Mutating a nanobody against a DUF3558 domain-containing protein

The starting design was a 112-residue nanobody (VHH), modelled against a DUF3558 domain-containing protein from Antrihabitans stalagmiti. All structures and outcomes here were computed, and no affinity was measured.

Target sequence, possibly a single domain of the protein: MGGASVQESAAAATQFGAFYGECGSIDTAAVVQITGYSGLELVANNGIKCRWETPTGSPYVMFTWFRGSPFEREREVAIRSGKIVEDIEIDGHRAFTSAADGICQVGIADGADFIHWLVRTDTTGVAAASCDTAIGLGERTIGA

Starting nanobody: EVQLVESGGGLVQAGGSLRLSCVASGITISNRAMAWYRQPPGNERDWVATIVRGTTNYADSVKGRFTVSRDNAKNTLYLQMNSLEPEDTATYYCWDVYKQIWGQGTLVTVSS

Backbone model:
Amino acid sequence: MGGASVQESAAAATQFGAFYGECGSIDTAAVVQITGYSGLELVANNGIKCRWETPTGSPYVMFTWFRGSPFEREREVAIRSGKIVEDIEIDGHRAFTSAADGICQVGIADGADFIHWLVRTDTTGVAAASCDTAIGLGERTIGA
Amino acid sequence: EVQLVESGGGLVQAGGSLRLSCVASGITISNRAMAWYRQPPGNERDWVATIVRGTTNYADSVKGRFTVSRDNAKNTLYLQMNSLEPEDTATYYCWDVYKQIWGQGTLVTVSS
């Protein structure tokens, strides 16, 4: 996950993406329902970056809305960091998952913007759960 | 147009079992985020279960008794309800998390 220049975003699209509202219009109840992580509390929210975590700090979930960040740049950053990246599609939007070390990230293209969800699992010593719940959060955001 | 049609509700005695179905059209439900909700008489709609691709999650009140699953060949979402209790009496709704679309509901009545 990294930033991209505004000039690249403007060149890649004639307009920015849709308005998603605070935290992608997803409240704590929806995060719990989709992830199954009870006890999550919203601990940081500036509207475009939101973090939910349990009192012990794990598991946790993060939403980030990157205005003007080209999808291809963000995807390349994930690949170059050595993460396992898989291309997917969410409601006609190009997207990818990026998984490593008990964390799954989903990046979604929307015009010149990049929507990002991160889910940190609490599964000790077991291969991370699939990216299912992070994908579900992305589906809820885009489908809203 | 996405449409969701629930069926399988009815009258069942406490301790009994029932399987609800939700047939989808206008979408293919494989790997799609789907949910079940219920509305007890005179109350608000409560979340019951969600299936997100292959991962399932349940409300505490139904964990261990209810199982959500799907049959991709029939484009159908299921809710298997075991060990039913009178508090499970409600109209059950299928919900498409992606399109945020409700079905019409199917009534389940659990008698003692």

Numbering runs sequentially along each chain, not by an antibody scheme. The nanobody sat across two helical stretches of the target, Q33 to T35 and D132 to R140. Its CDR2 gathered around target D132: V52, R53 and T55 lay against that aspartate, R53 formed a salt bridge with it, and G54 and T55 hydrogen-bonded to it. R53 also touched target I135, and N57 rested on target G36. In CDR3, V97 and Q100 leaned on target R140, while Y98 reached target D91 and E139. Framework residues Y37 and W47 met target Q33. This was the first working design, the best so far, on which each mutant was built and against which it was compared.

Mutant 1. V97->Q + Q100->A, in CDR3, was scored against the working design, and its predicted binding was judged far worse. Both original side chains had lain against target R140, and the mutant could not be placed reliably on the target. Making one polar and trimming the other may have removed support for the arginine's long stem.

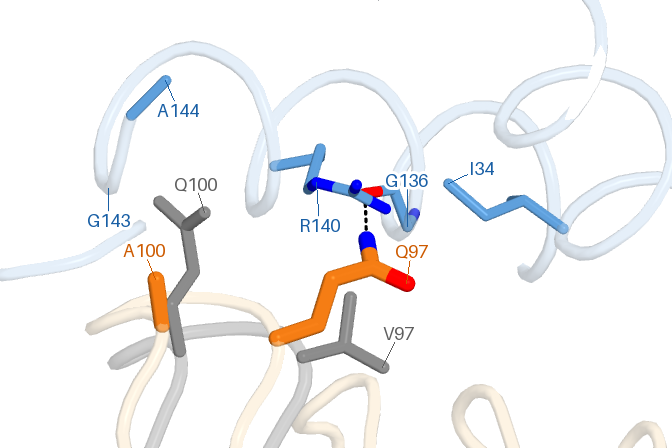
V97->Q + Q100->A near target I34, G136 and R140, with old side chains in gray, new ones in orange and target residues in blue. These views use one predicted model apiece and draw its polar contacts as dashes; the discussion ignores those that don't recur across predictions.

Mutant 2. With the working design as the baseline, V52->T in CDR2 sharply lowered predicted affinity. Valine had sat against target D132, whereas threonine yielded no dependable model of the complex. The two are nearly the same shape, so swapping a methyl for a hydroxyl probably put a polar group where a nonpolar one was needed.

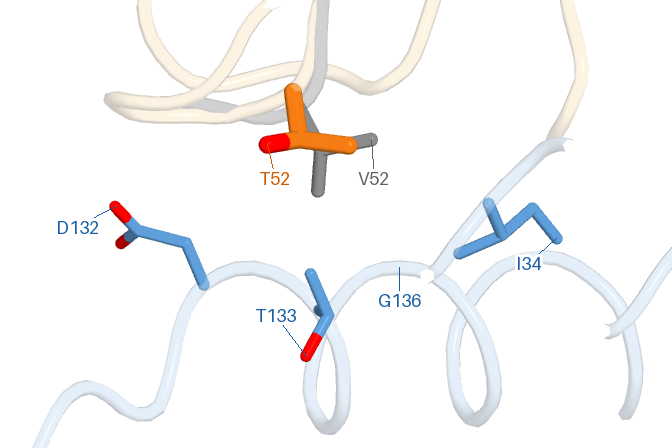
V52->T beside target I34, D132, T133 and G136.

Mutant 3. Y98->R + Q100->G, in CDR3, was predicted to bind much less tightly than the working design. Y98 had covered target D91 and E139, and Q100 had touched R140. Arginine might seem a natural partner for those acids, but no convincing binding mode emerged. The added charge, the missing side chain at 100 or a looser loop could each have been responsible.

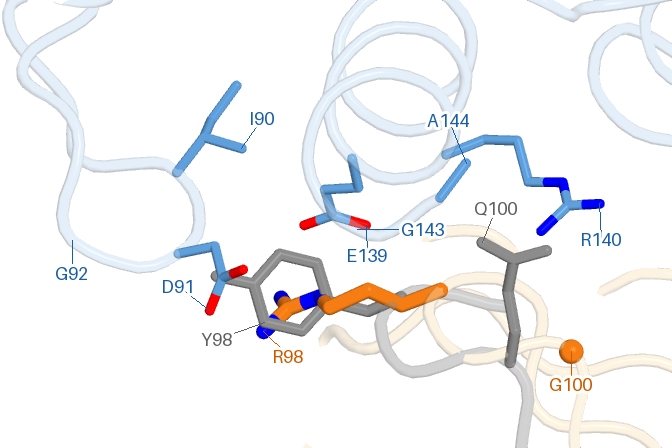
Y98->R + Q100->G near target D91, E139, R140 and G143.

Mutant 4. For V97->K + Y98->D, also in CDR3, the computed verdict was a severely impaired binder. V97 had touched target R140 and Y98 the acidic D91 and E139, so each mutation brought a charge toward its own kind. Repulsion is a plausible cause, although the mutant's placement was too uncertain to show it.

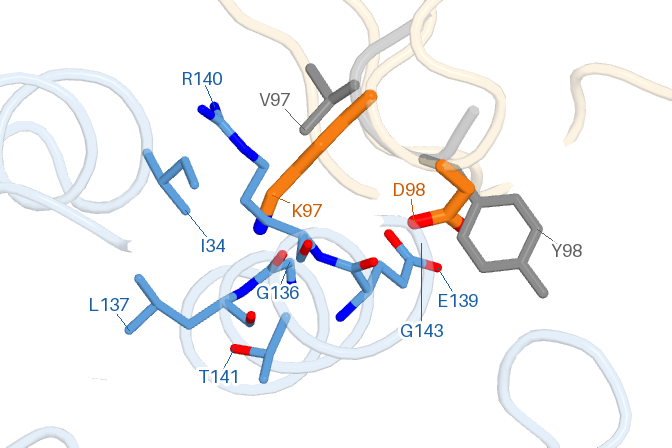
V97->K + Y98->D laid onto the earlier design's pose, near target I34, E139 and R140.

Mutant 5. When V52->I + G54->N in CDR2 was compared with the working design, its predicted binding was judged better. Valine had touched only target D132, but isoleucine also reached I34 and G136, spanning the two helices. N54 kept the backbone hydrogen bond that glycine had made to D132, while binder R53 lost its salt bridge to that residue. The wider nonpolar contact seems the likelier source of the gain, though the mutations were not tested separately. Both were carried forward.

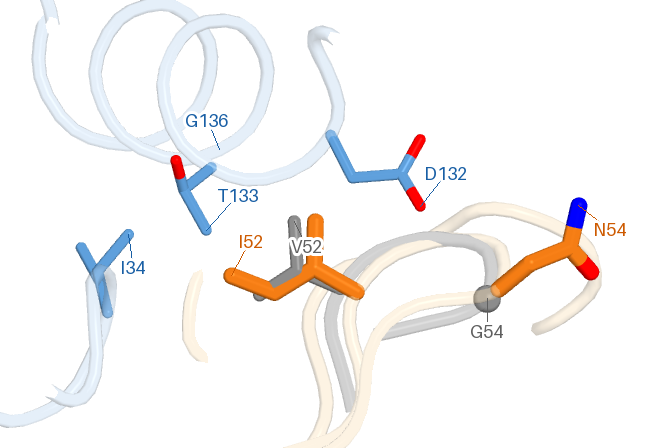
V52->I + G54->N beside target I34, D132, T133 and G136.

Mutant 6. Relative to this new baseline, I52->Y + Y98->P, in CDR2 and CDR3, greatly reduced predicted affinity. I52 had fitted against target I34, D132 and G136. Y98 had been hydrogen-bonding to D91 and touching E139 and G143. The mutant found no settled position, perhaps because the ring was too bulky at 52 or because proline distorted CDR3.

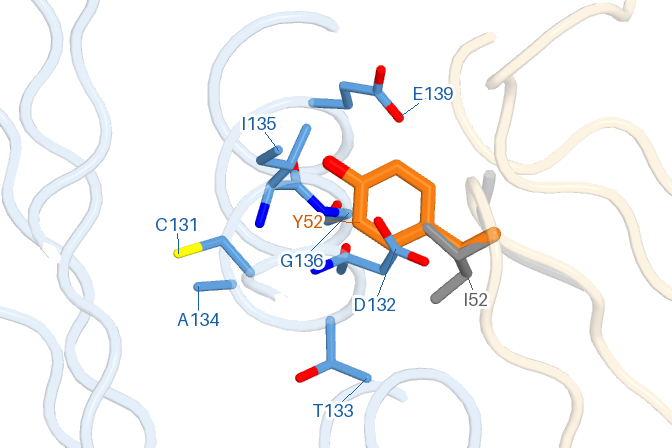
I52->Y laid onto the earlier design's pose, near target D132, T133, I135 and G136.

Mutant 7. Y98->I + Q100->R, in CDR3, was expected to bind far more tightly than the working design. I98 gave up the tyrosine's contact with target D91, hydrogen bond included, but kept E139 and G143 and added R140. R100 still lay along R140, though it lost the glutamine's hydrogen bond and brought two positive charges close together. Snugger packing may have outweighed those costs, but the contacts do not fully explain so large a gain. Both mutations joined the working design.

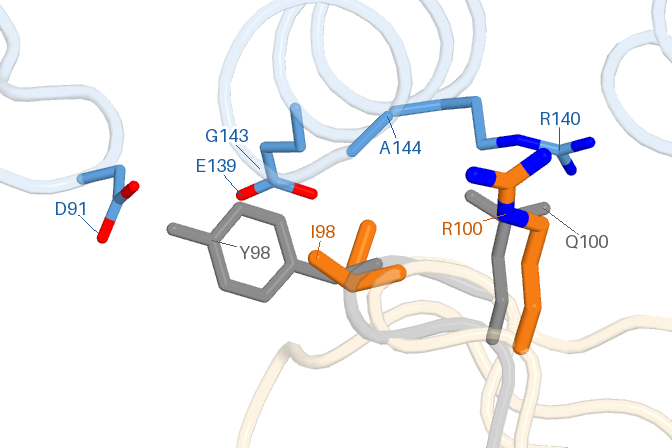
Y98->I + Q100->R near target D91, E139, R140 and G143.

Mutant 8. For N54->T in CDR2, the computed verdict was a roughly equivalent binder. Threonine preserved the backbone hydrogen bond to target D132 and added one from its side chain. The extra bond may merely have replaced one to water, suggesting that the backbone mattered more here. N54 was retained.

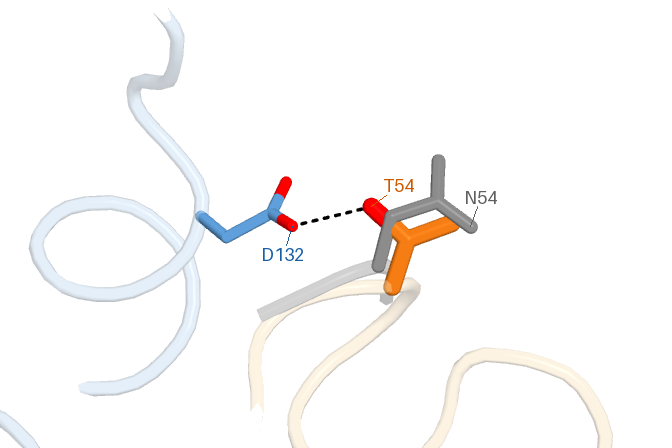
N54->T beside target D132.

Mutant 9. N54->D + T55->L, in CDR2, was judged far worse than the working design in predicted binding. Both original residues had hydrogen-bonded to target D132 through the backbone, and the T55 hydroxyl had bonded to S130 and D132. No trustworthy complex was obtained. An acid next to D132 and the loss of that hydroxyl were both plausible liabilities.

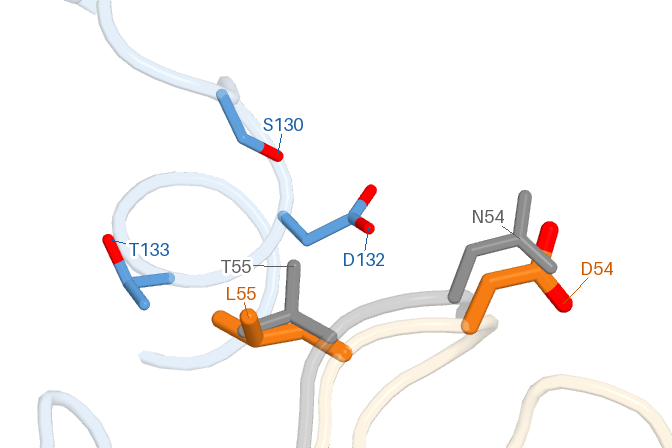
N54->D + T55->L near target S130, D132 and T133.

Mutant 10. Against the same baseline, T55->V + I98->P, in CDR2 and CDR3, steeply lowered predicted affinity, and the binding mode became uncertain. Valine mimics threonine's shape but cannot make its side-chain hydrogen bonds to target S130 and D132. Proline, meanwhile, replaced the isoleucine that had lain against E139, R140 and G143, and constrained the backbone. Either mutation could have been enough.

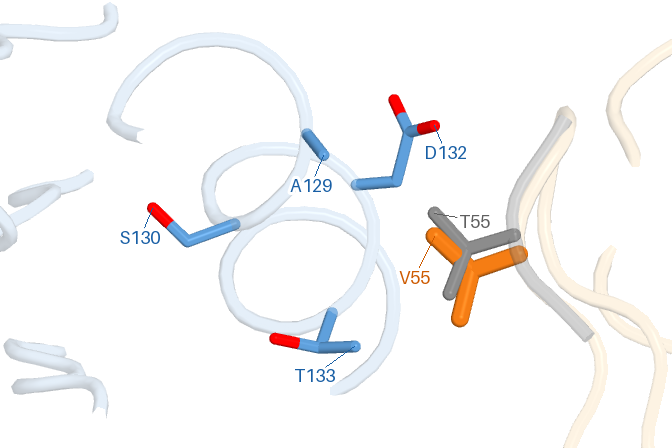
T55->V near target A129, S130, D132 and T133.

Mutant 11. N31->T, in CDR1, was predicted to bind about as tightly as the working design. Neither residue made a lasting contact with the target, which probably explains the indifference. The mutation was not kept.

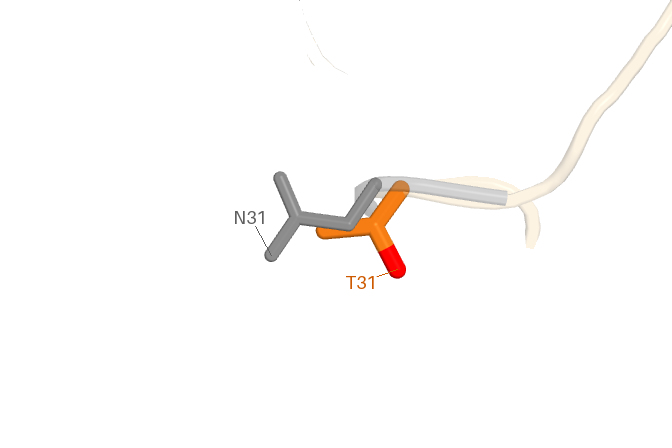
N31->T, with no target residue close enough to be drawn.

Mutant 12. For R53->Y + R100->A, in CDR2 and CDR3, the computed verdict was a badly impaired binder. R53 had by now formed a salt bridge with target E139. Tyrosine kept its contacts with D132 and I135 but offered E139 only a hydrogen bond. A100 hardly reached R140, where arginine had made good contact. Removing the like-charge pairing thus did not make up for the losses, hinting that side-chain length counted at 100.

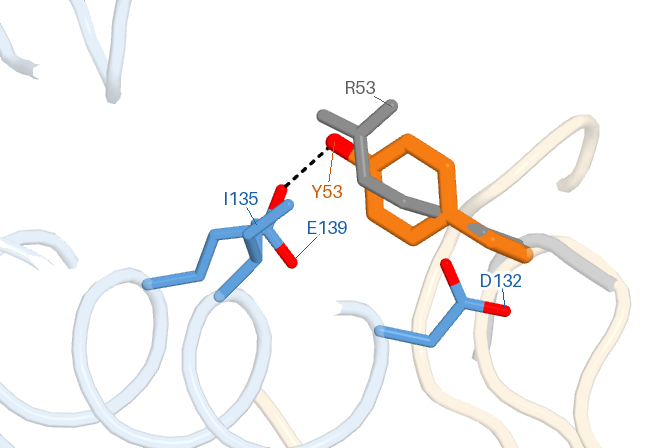
R53->Y beside target D132, I135 and E139.

Mutant 13. The predicted binding of T55->F + N57->G, in CDR2, was judged far worse than that of the working design. Phenylalanine removed the hydroxyl serving target S130 and D132. Glycine removed the side chain that had rested on G36 and hydrogen-bonded to the backbone of T35. The mutant could not be docked with any certainty, possibly because the loop had lost polar anchors on both sides.

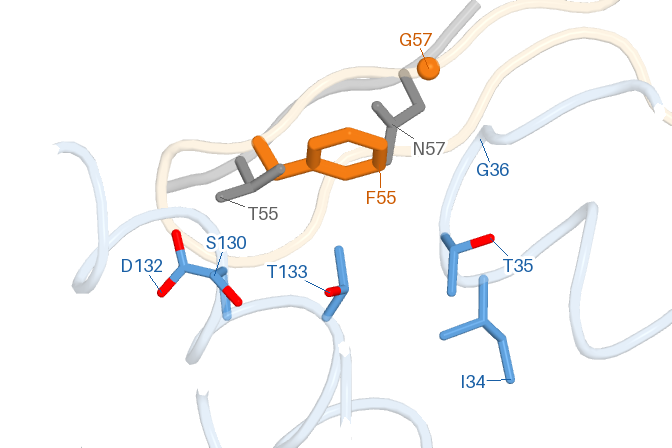
T55->F + N57->G near target T35, G36, S130 and D132.

Mutant 14. On its own, I52->M in CDR2 strongly reduced predicted affinity. Isoleucine had nestled against target I34, D132 and G136, but methionine gave no reliable arrangement. Since it is also nonpolar but longer and more flexible, the site appeared to need a compact, branched shape as well as hydrophobicity.

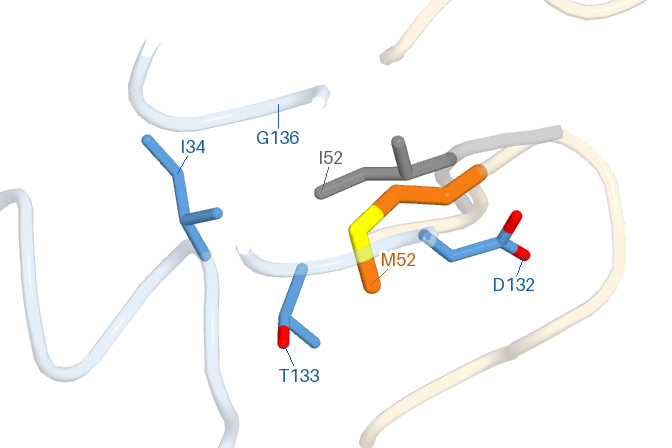
I52->M beside target I34, D132, T133 and G136.

Mutant 15. T50->I, in CDR2, was expected to bind more tightly than the working design. Threonine had hydrogen-bonded to the backbone of target Q33, while isoleucine only grazed Q33 and I34, so the gain probably came from the interface resettling. Binder A33 gained a backbone hydrogen bond to target E139, W95 came against R140, and N57 moved its hydrogen bond from the backbone of T35 to that of Q33. Binder V97 lost touch with target I34, and I98 with G143. The mutation was kept.

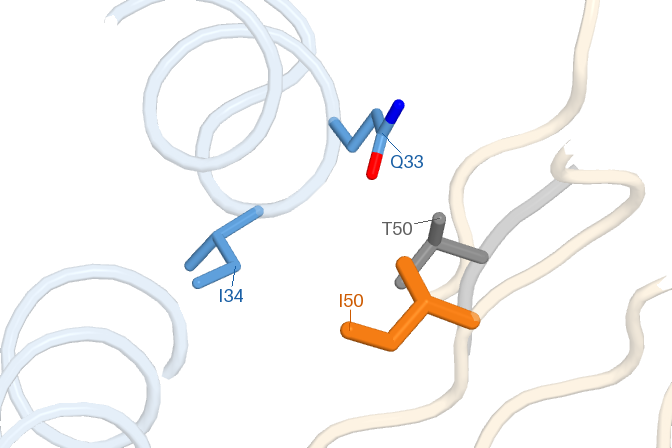
T50->I beside target Q33 and I34.

The best design overall was mutant 15, carrying T50->I + V52->I + G54->N + Y98->I + Q100->R. It was predicted to bind far better than the start, with a confidently modelled interface.

Final nanobody: EVQLVESGGGLVQAGGSLRLSCVASGITISNRAMAWYRQPPGNERDWVAIIIRNTTNYADSVKGRFTVSRDNAKNTLYLQMNSLEPEDTATYYCWDVIKRIWGQGTLVTVSS

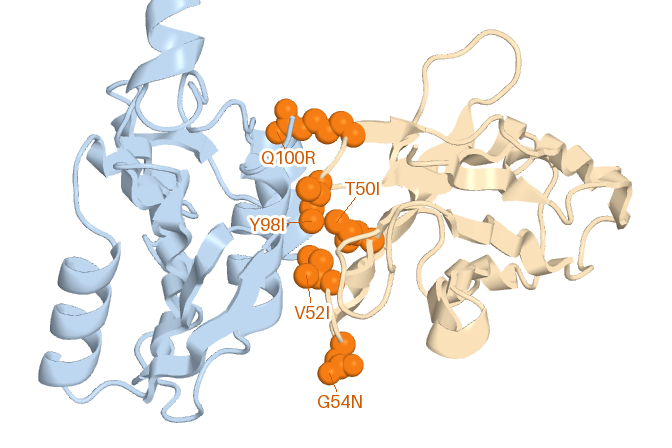
The whole final complex, with the target in pale blue, the binder in pale orange and side chains that differ from the start as orange spheres.

The predictions favored a binder that grips target D132 with CDR2 and surrounds target R140 with CDR3. In CDR2, position 52 needed a compact, branched, nonpolar side chain, with isoleucine bridging target I34, D132 and G136. Position 54 worked through its backbone and accepted asparagine or threonine. The favored designs kept R53 against target D132 and I135, T55 hydrogen-bonded to D132, and N57 bonded to the backbone of target Q33 and I34 in the final model. Isoleucine was preferred to threonine at 50, apparently indirectly. Outside that loop, binder W47 rested on target Q33 and binder A33 on target E139.

In CDR3, the predictions favored nonpolar W95 and V97 against target R140, I98 against D91 and E139, and K99 in a salt bridge with D91. A long side chain suited position 100, where arginine hydrogen-bonded to the R140 backbone despite the like charge. The clearest things to avoid were threonine and methionine at 52. Tyrosine at 52 or 53, an acid at 54, loss of the hydroxyl at 55, glycine at 57, polar or charged residues at 97, charge or proline at 98, and very small residues at 100 also accompanied large predicted losses, but only in paired mutations, so their individual blame remained uncertain.